# Swaps in a minibinder for a CT398-like coiled coil hairpin

The target was a bacterial CT398-like coiled coil hairpin domain-containing protein.

Target sequence: MSVTKQLLAVFRVDKEIRGLSSRLNAAERFLGEQTRQLADISTQVSSLQAQLRQLQASANNAEGESKRIEAHINELREKMNNAQTNKEYKALLSEVNNLKEQRSSFDDEALGHMEKIEQIKAKLSTLEESRVEREKLRKVAEAERQERADEIAAKLAELRARREELAAGVPKDAMAIYEELLAQRGEDAMAPLEIVDRKRHEFVCGSSMMSVPVEVAAQLMQGRLTLSPNDGCILYLTEQTEEILMATFKK

Starting binder: MTREERKRRLSELIKQLARQFSRLFDELEAARARNGGGPLTPEEEAILEAMQQVNNLAAKYAIEMSQ

Computed backbone of the complex, before any changes:
Amino acid sequence: MSVTKQLLAVFRVDKEIRGLSSRLNAAERFLGEQTRQLADISTQVSSLQAQLRQLQASANNAEGESKRIEAHINELREKMNNAQTNKEYKALLSEVNNLKEQRSSFDDEALGHMEKIEQIKAKLSTLEESRVEREKLRKVAEAERQERADEIAAKLAELRARREELAAGVPKDAMAIYEELLAQRGEDAMAPLEIVDRKRHEFVCGSSMMSVPVEVAAQLMQGRLTLSPNDGCILYLTEQTEEILMATFKK
Amino acid sequence: MTREERKRRLSELIKQLARQFSRLFDELEAARARNGGGPLTPEEEAILEAMQQVNNLAAKYAIEMSQ
């Protein structure tokens, strides 16, 4: 049995699994959306919590500098109380006034950080409300998905067991190519070669309806794993088409 | 209306919204195919907005079910 015929057997089982799973697919799609939105909320929360920690550290630092300046001002005021000359007093007063401006700058910085902290806390509160709502919906969506899965479980198990049996006989290289195509193209992972005009050797890919060169069709007849040059899917021959082409290419 | 009856009706509404979401998803996939993978068009953005509205309404009904 050619590798293409082995893959076709797997593809036909995968097609049955897909058809049987259509109701389950809708429930899984909806559940997946809720899971995705919860992951997005979690990412936003983590980012905001990191920003919050940085702003709290910055506010604490600014407050610390303000307190150090305040202590220094108080030391200078004690020296002013003991000043013996007007010149000494005025020098100390000038230094105190300069320090007051520096302190005010740090106090303003701390206030600005605290305002941003409150904005982030409000955003976090809104995100928590959204998370609770979404989690309740996720639980309902999971219950629906489970109910659909239970309805069809026995037949799906039978089909998956048969798929595993058939896939075990396929060369690993070929199976890897098929699995990638299945993930990317689904029902279009494999397609039949269609005859448009036998006399002119005109063929198309049954998926894309794009022309397939006669050399590619001949390669497929030889039993080689053959990809459509235009869309990349795996080409195969239906039993009917194979009989027609056998009469043409072999005597 | 009993609590069980209200819960059943809300569950049915959520099931209807999930089907609506799936139909909108199919519509978006068709629009994406016509667009050939380019930037989102206003049509595609409108479909995404409708999907979000469906999700948000379903979430409200799920909260109501728990009450």

Every structure and binding outcome here was computed, with no laboratory measurement behind it.

## The faces of the two binder helices

The first mutant combined F21L and N56G. On binder helix 1, F21 had rested against target F30 and E33, while N56 on helix 2 had hydrogen-bonded to target R134. The result was a far poorer predicted binder than the start. It could not be placed reliably on the target, perhaps because an aromatic surface and a polar contact were removed together.

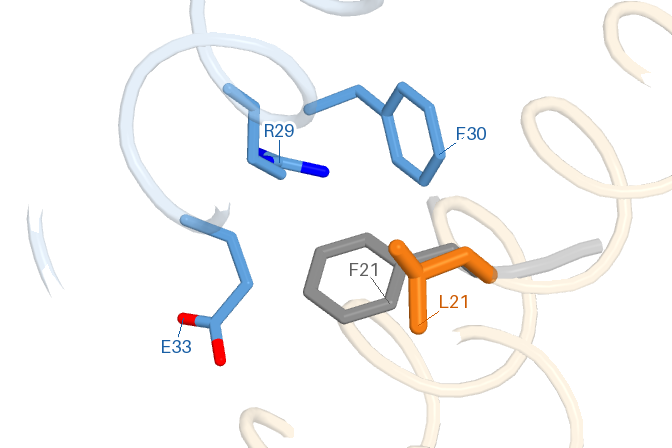
F21L overlaid on the earlier pose beside target R29, F30 and E33, with the old side chain gray, the new one orange and target residues blue. The close-ups each come from a single predicted structure, whose polar contacts are dashed; the discussion ignores those that don't recur across predictions.

Again from the start, N56W and A58Y replaced the partner of target R134 and an alanine lying against target L137. Binding was expected to be much weaker. No dependable pose emerged, and two large rings may have crowded this face of helix 2.

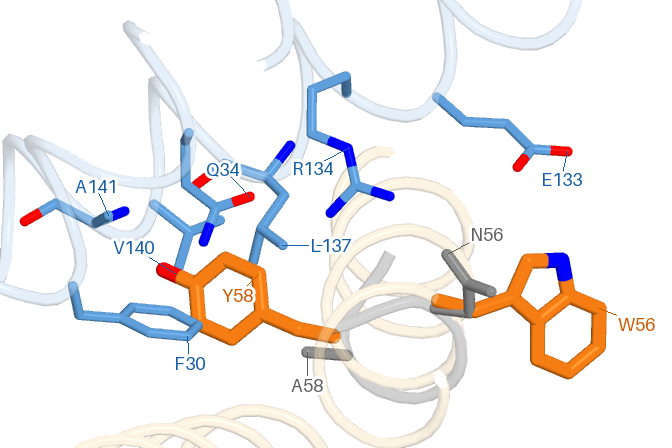
N56W and A58Y overlaid on the earlier pose, near target F30, R134 and L137.

F21V and A58V revisited the ring beside target F30 and E33 and the methyl beside target L137. This too was a far poorer predicted binder, and its placement was uncertain. Losing the ring, enlarging position 58, or introducing two valines, which favor helices only weakly, could each have contributed.

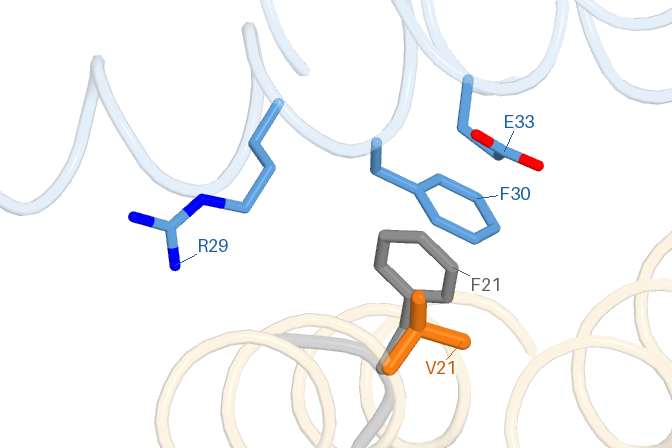
F21V overlaid on the earlier pose, with target R29, F30 and E33.

Next came A58G and I63V, at residues that had contacted target L137 and E133, respectively. The mutant was a better predicted binder than the start and became the working design. G58 only grazed target L137, and V63 still met target E133. Elsewhere, binder I14 gained contact with target L137, and binder M65 with target V140. Smaller side chains may have let the helices settle closer, though neither swap was tested alone.

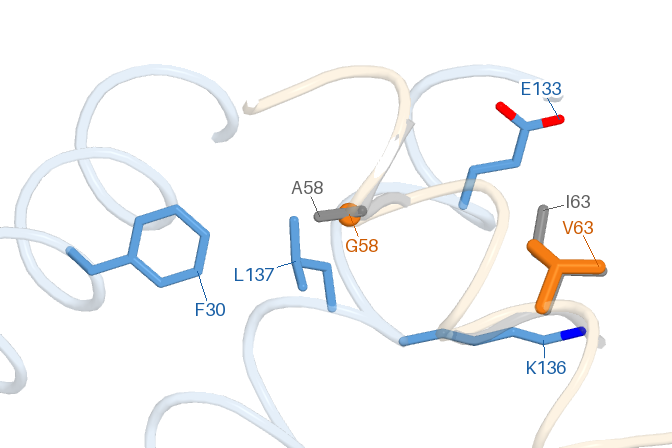
A58G and I63V beside target F30, E133, K136 and L137.

## Around target Q34, R134 and L137

I14Q and N55H altered an isoleucine touching target L137 and V140, and an asparagine with a hydrogen bond to target Q34 and a backbone hydrogen bond to target R134. Compared with the working design, the mutant was expected to be a much weaker binder. It had no trustworthy pose. Glutamine may have suited the hydrophobic patch poorly, or histidine may have disrupted the hydrogen bonding.

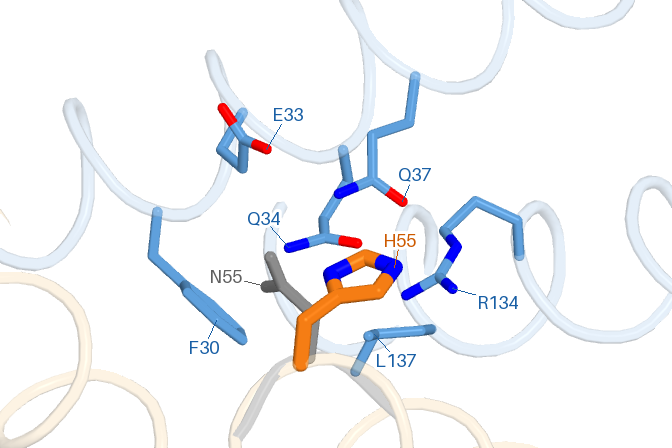
N55H overlaid on the earlier pose, near target Q34, Q37 and R134.

N55D changed that same asparagine, and A59R replaced an alanine that had only skimmed target E133, R134 and L137. Predicted binding fell sharply. In a shifted pose, D55 formed a salt bridge with target R134 and R59 with target E133, but R59 also pressed against the positively charged R134. Binder N56 lost its hydrogen bond. Repulsion and the cost of stripping water from charges may have outweighed the new bridges.

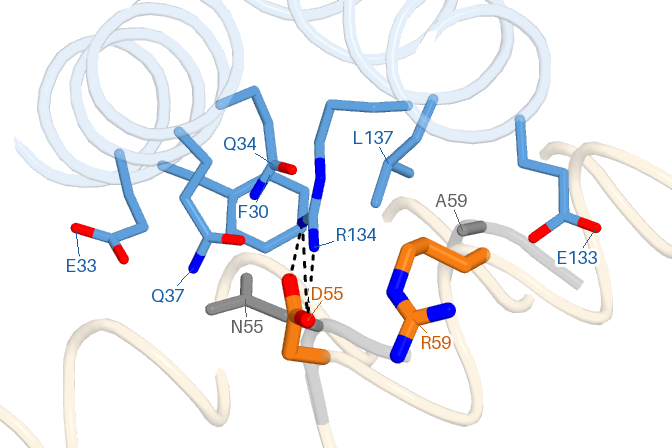
N55D and A59R among target Q34, E133, R134 and L137.

S22P and A59L replaced a serine that had touched target A26 and hydrogen-bonded to target R29, along with that loosely engaged alanine. They yielded a far poorer predicted binder with no reliable placement. Proline, which lacks the backbone NH that helices use, was a plausible cause, although leucine might also have been too long.

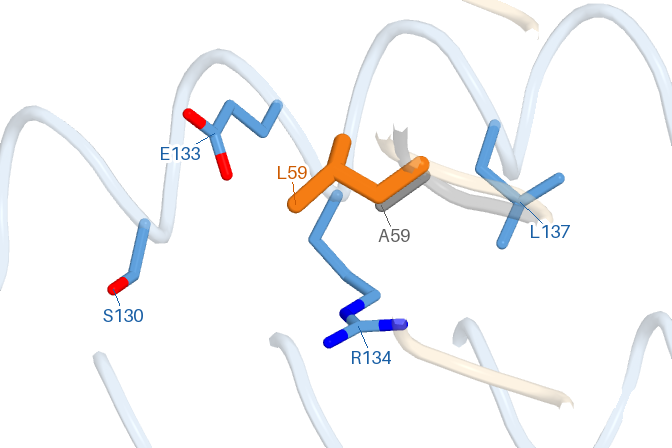
A59L overlaid on the earlier pose, with target S130, E133, R134 and L137.

## Along helix 1 and across to helix 2

In the mutant with K15A and F25W, the old lysine had formed a salt bridge with target E144 while lying near target R148, and the phenylalanine had leaned on target R29. This was expected to be a stronger binder, and both swaps were carried forward. A15 still touched target E144 and W25 lay against target R29, although binder N56 lost its bond to target R134. Relief of repulsion from R148, or a broader ring against R29, could explain the gain.

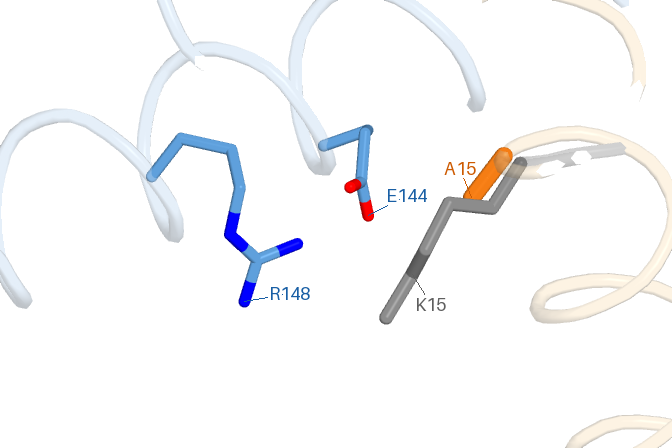
K15A beside target E144 and R148.

N55S and A59V followed, changing the asparagine bonded to target Q34 and R134 and the alanine that scarcely reached the target. A better predicted binder resulted and became the working design. S55 hydrogen-bonded to both of those partners, V59 nestled against target E133, R134 and L137, and binder N56 regained its bond to R134. Compact valine probably filled space that alanine left open, while serine kept the polar contacts, but their contributions were not separated.

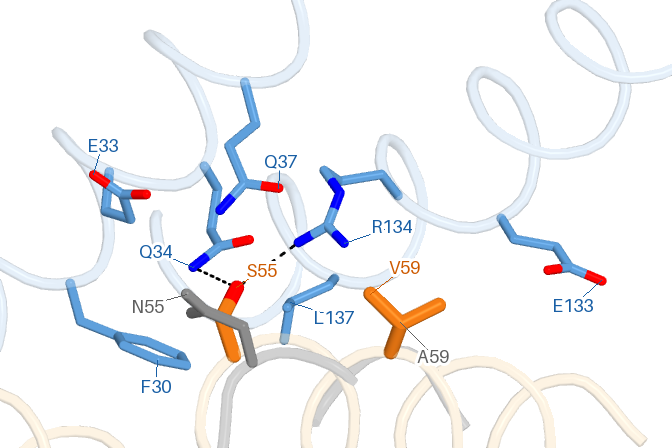
N55S and A59V among target Q34, E133, R134 and L137.

## Near target F30 and A26

A18M and G58D enlarged two small residues, one resting on target F30 and one just brushing target L137. The mutant was expected to be a far weaker binder. It adopted a different pose, with M18 grazing target R23 and A26, and D58 forming a salt bridge with R23. The original interface may have had no room for methionine, or no tolerance for a charge beside L137.

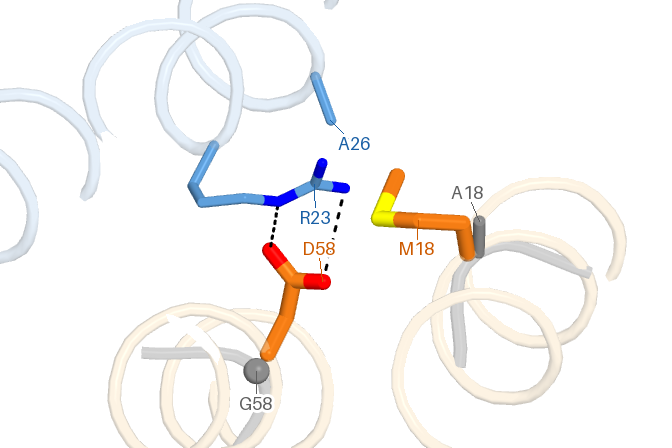
A18M and G58D near target R23 and A26, with the old binder overlaid on the new pose.

L17Y and V59K replaced a leucine at the fringe of target F30 and the valine seated against target E133, R134 and L137. This pair made a much poorer predicted binder, with no credible pose. Lysine may have been repelled by target R134 or simply been too long. Arginine and leucine at 59 had also accompanied large predicted losses, though always with a second swap.

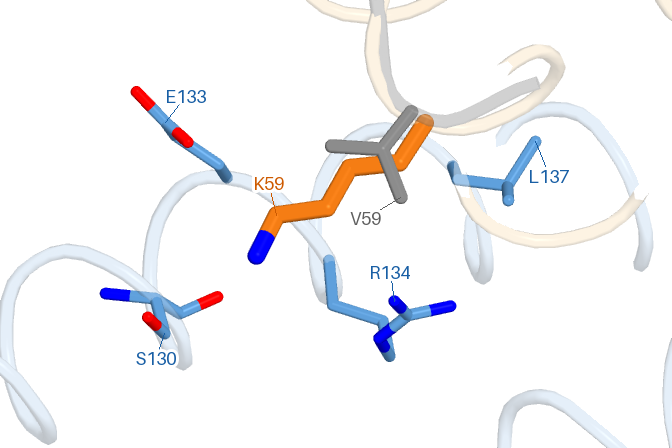
V59K overlaid on the earlier pose, with target S130, E133, R134 and L137.

R19E and Q20E changed an arginine that had hardly reached target A26 and a glutamine with no consistent target contact. Predicted binding was essentially unchanged, so the working design stayed. E19 only brushed target R23 and A26, and E20 remained unengaged, suggesting that both lay too far toward the edge for their charges to matter much.

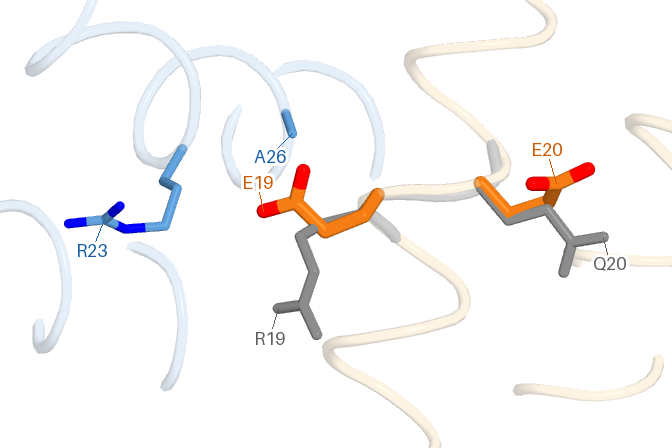
R19E and Q20E with target R23 and A26.

## The partners of target R29 and L137

W25L and G58A removed the ring against target R29 and restored a methyl where glycine had skimmed target L137. The mutant was a comparable predicted binder and was not adopted. L25 still met target R29, and A58 contacted target F30 and L137. However, binder F21 lost its contact with R29, and binder S22 its backbone hydrogen bond to it. Either the effects offset each other or both swaps were tolerated, so neither tryptophan nor glycine appeared essential.

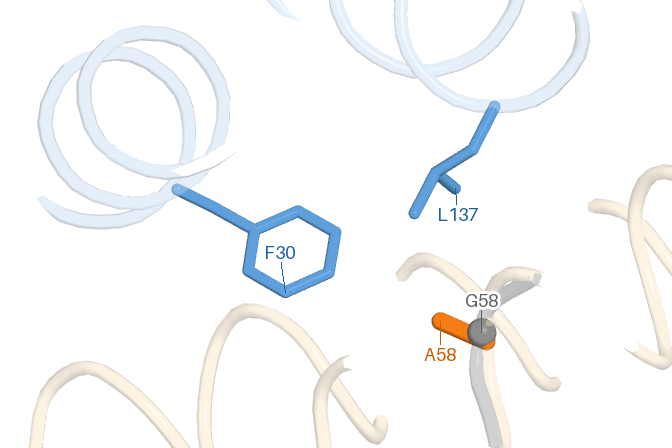
G58A beside target F30 and L137.

Before I14L and Q52Y, the isoleucine had spanned target L137 and V140, and the glutamine had hydrogen-bonded to target Q37. This mutant was expected to be a weaker binder. L14 retained only V140, Y52 found no steady partner, and binder A15 lost touch with target E144. Altered hydrophobic shape, the missing hydrogen bond, or both probably accounted for the decline.

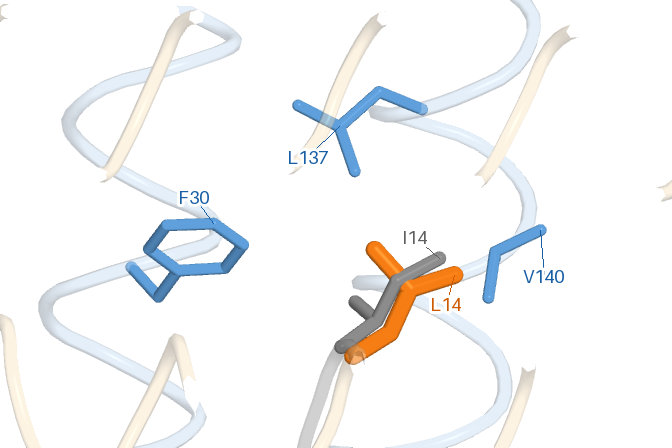
I14L beside target F30, L137 and V140.

D26R and N56H replaced the aspartate salt-bridged to target R29 and the asparagine bonded to target R134. The outcome was a far poorer predicted binder that could not be positioned with confidence. Charge reversal beside R29 was a likely contributor, since losing the N56 bond had been tolerated earlier, but histidine's bulk could also have mattered.

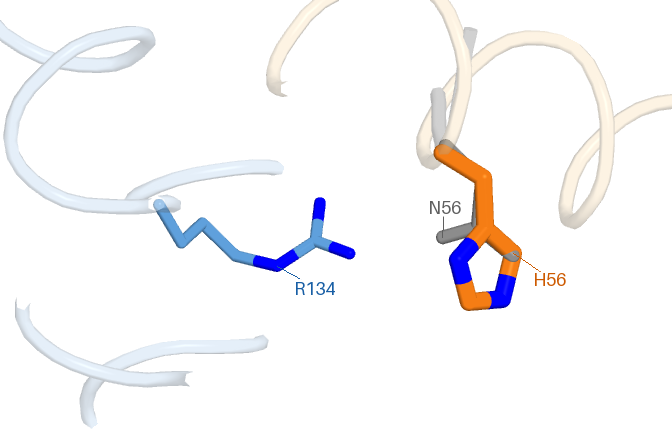
N56H overlaid on the earlier pose beside target R134.

## The whole interface

The best design overall carried K15A, F25W, N55S, A58G, A59V and I63V. It was a far better predicted binder than the start, with a confidently modelled interface.

Final sequence: MTREERKRRLSELIAQLARQFSRLWDELEAARARNGGGPLTPEEEAILEAMQQVSNLGVKYAVEMSQ

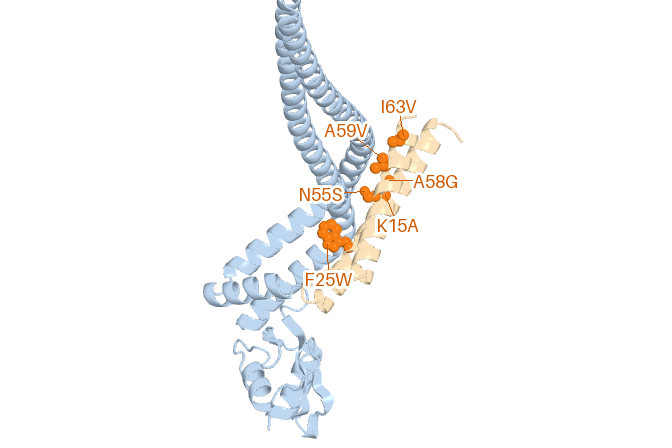
The final complex, with the target pale blue, the binder pale orange and side chains that differ from the start as orange spheres.

On binder helix 1, the predictions favored hydrophobic I14 against target L137 and V140, small uncharged A15 by target E144, and small A18 with aromatic F21 against target F30. Target R29 was met by a hydrogen-bonding serine at binder position 22, a sizeable hydrophobic residue at 25 and an acid at 26. Binder positions 19 and 20 tolerated glutamate.

On helix 2, they favored neutral polar Q52, S55 and N56 for hydrogen bonds to target Q37, Q34 and R134, followed by glycine or alanine at 58 and compact valine at 59. Binder A62, V63 and M65 extended the nonpolar contact along target E133 to V140, and binder S66 bonded to target K136.

Because swaps came in pairs, these preferences remained inferences. The predictions argued against long side chains at binder positions 18, 58 and 59, losing the ring at 21, proline within helix 1, and positive charges beside the target's arginines. Overall, they favored a close fit with preserved hydrogen bonds over added bulk or extra salt bridges.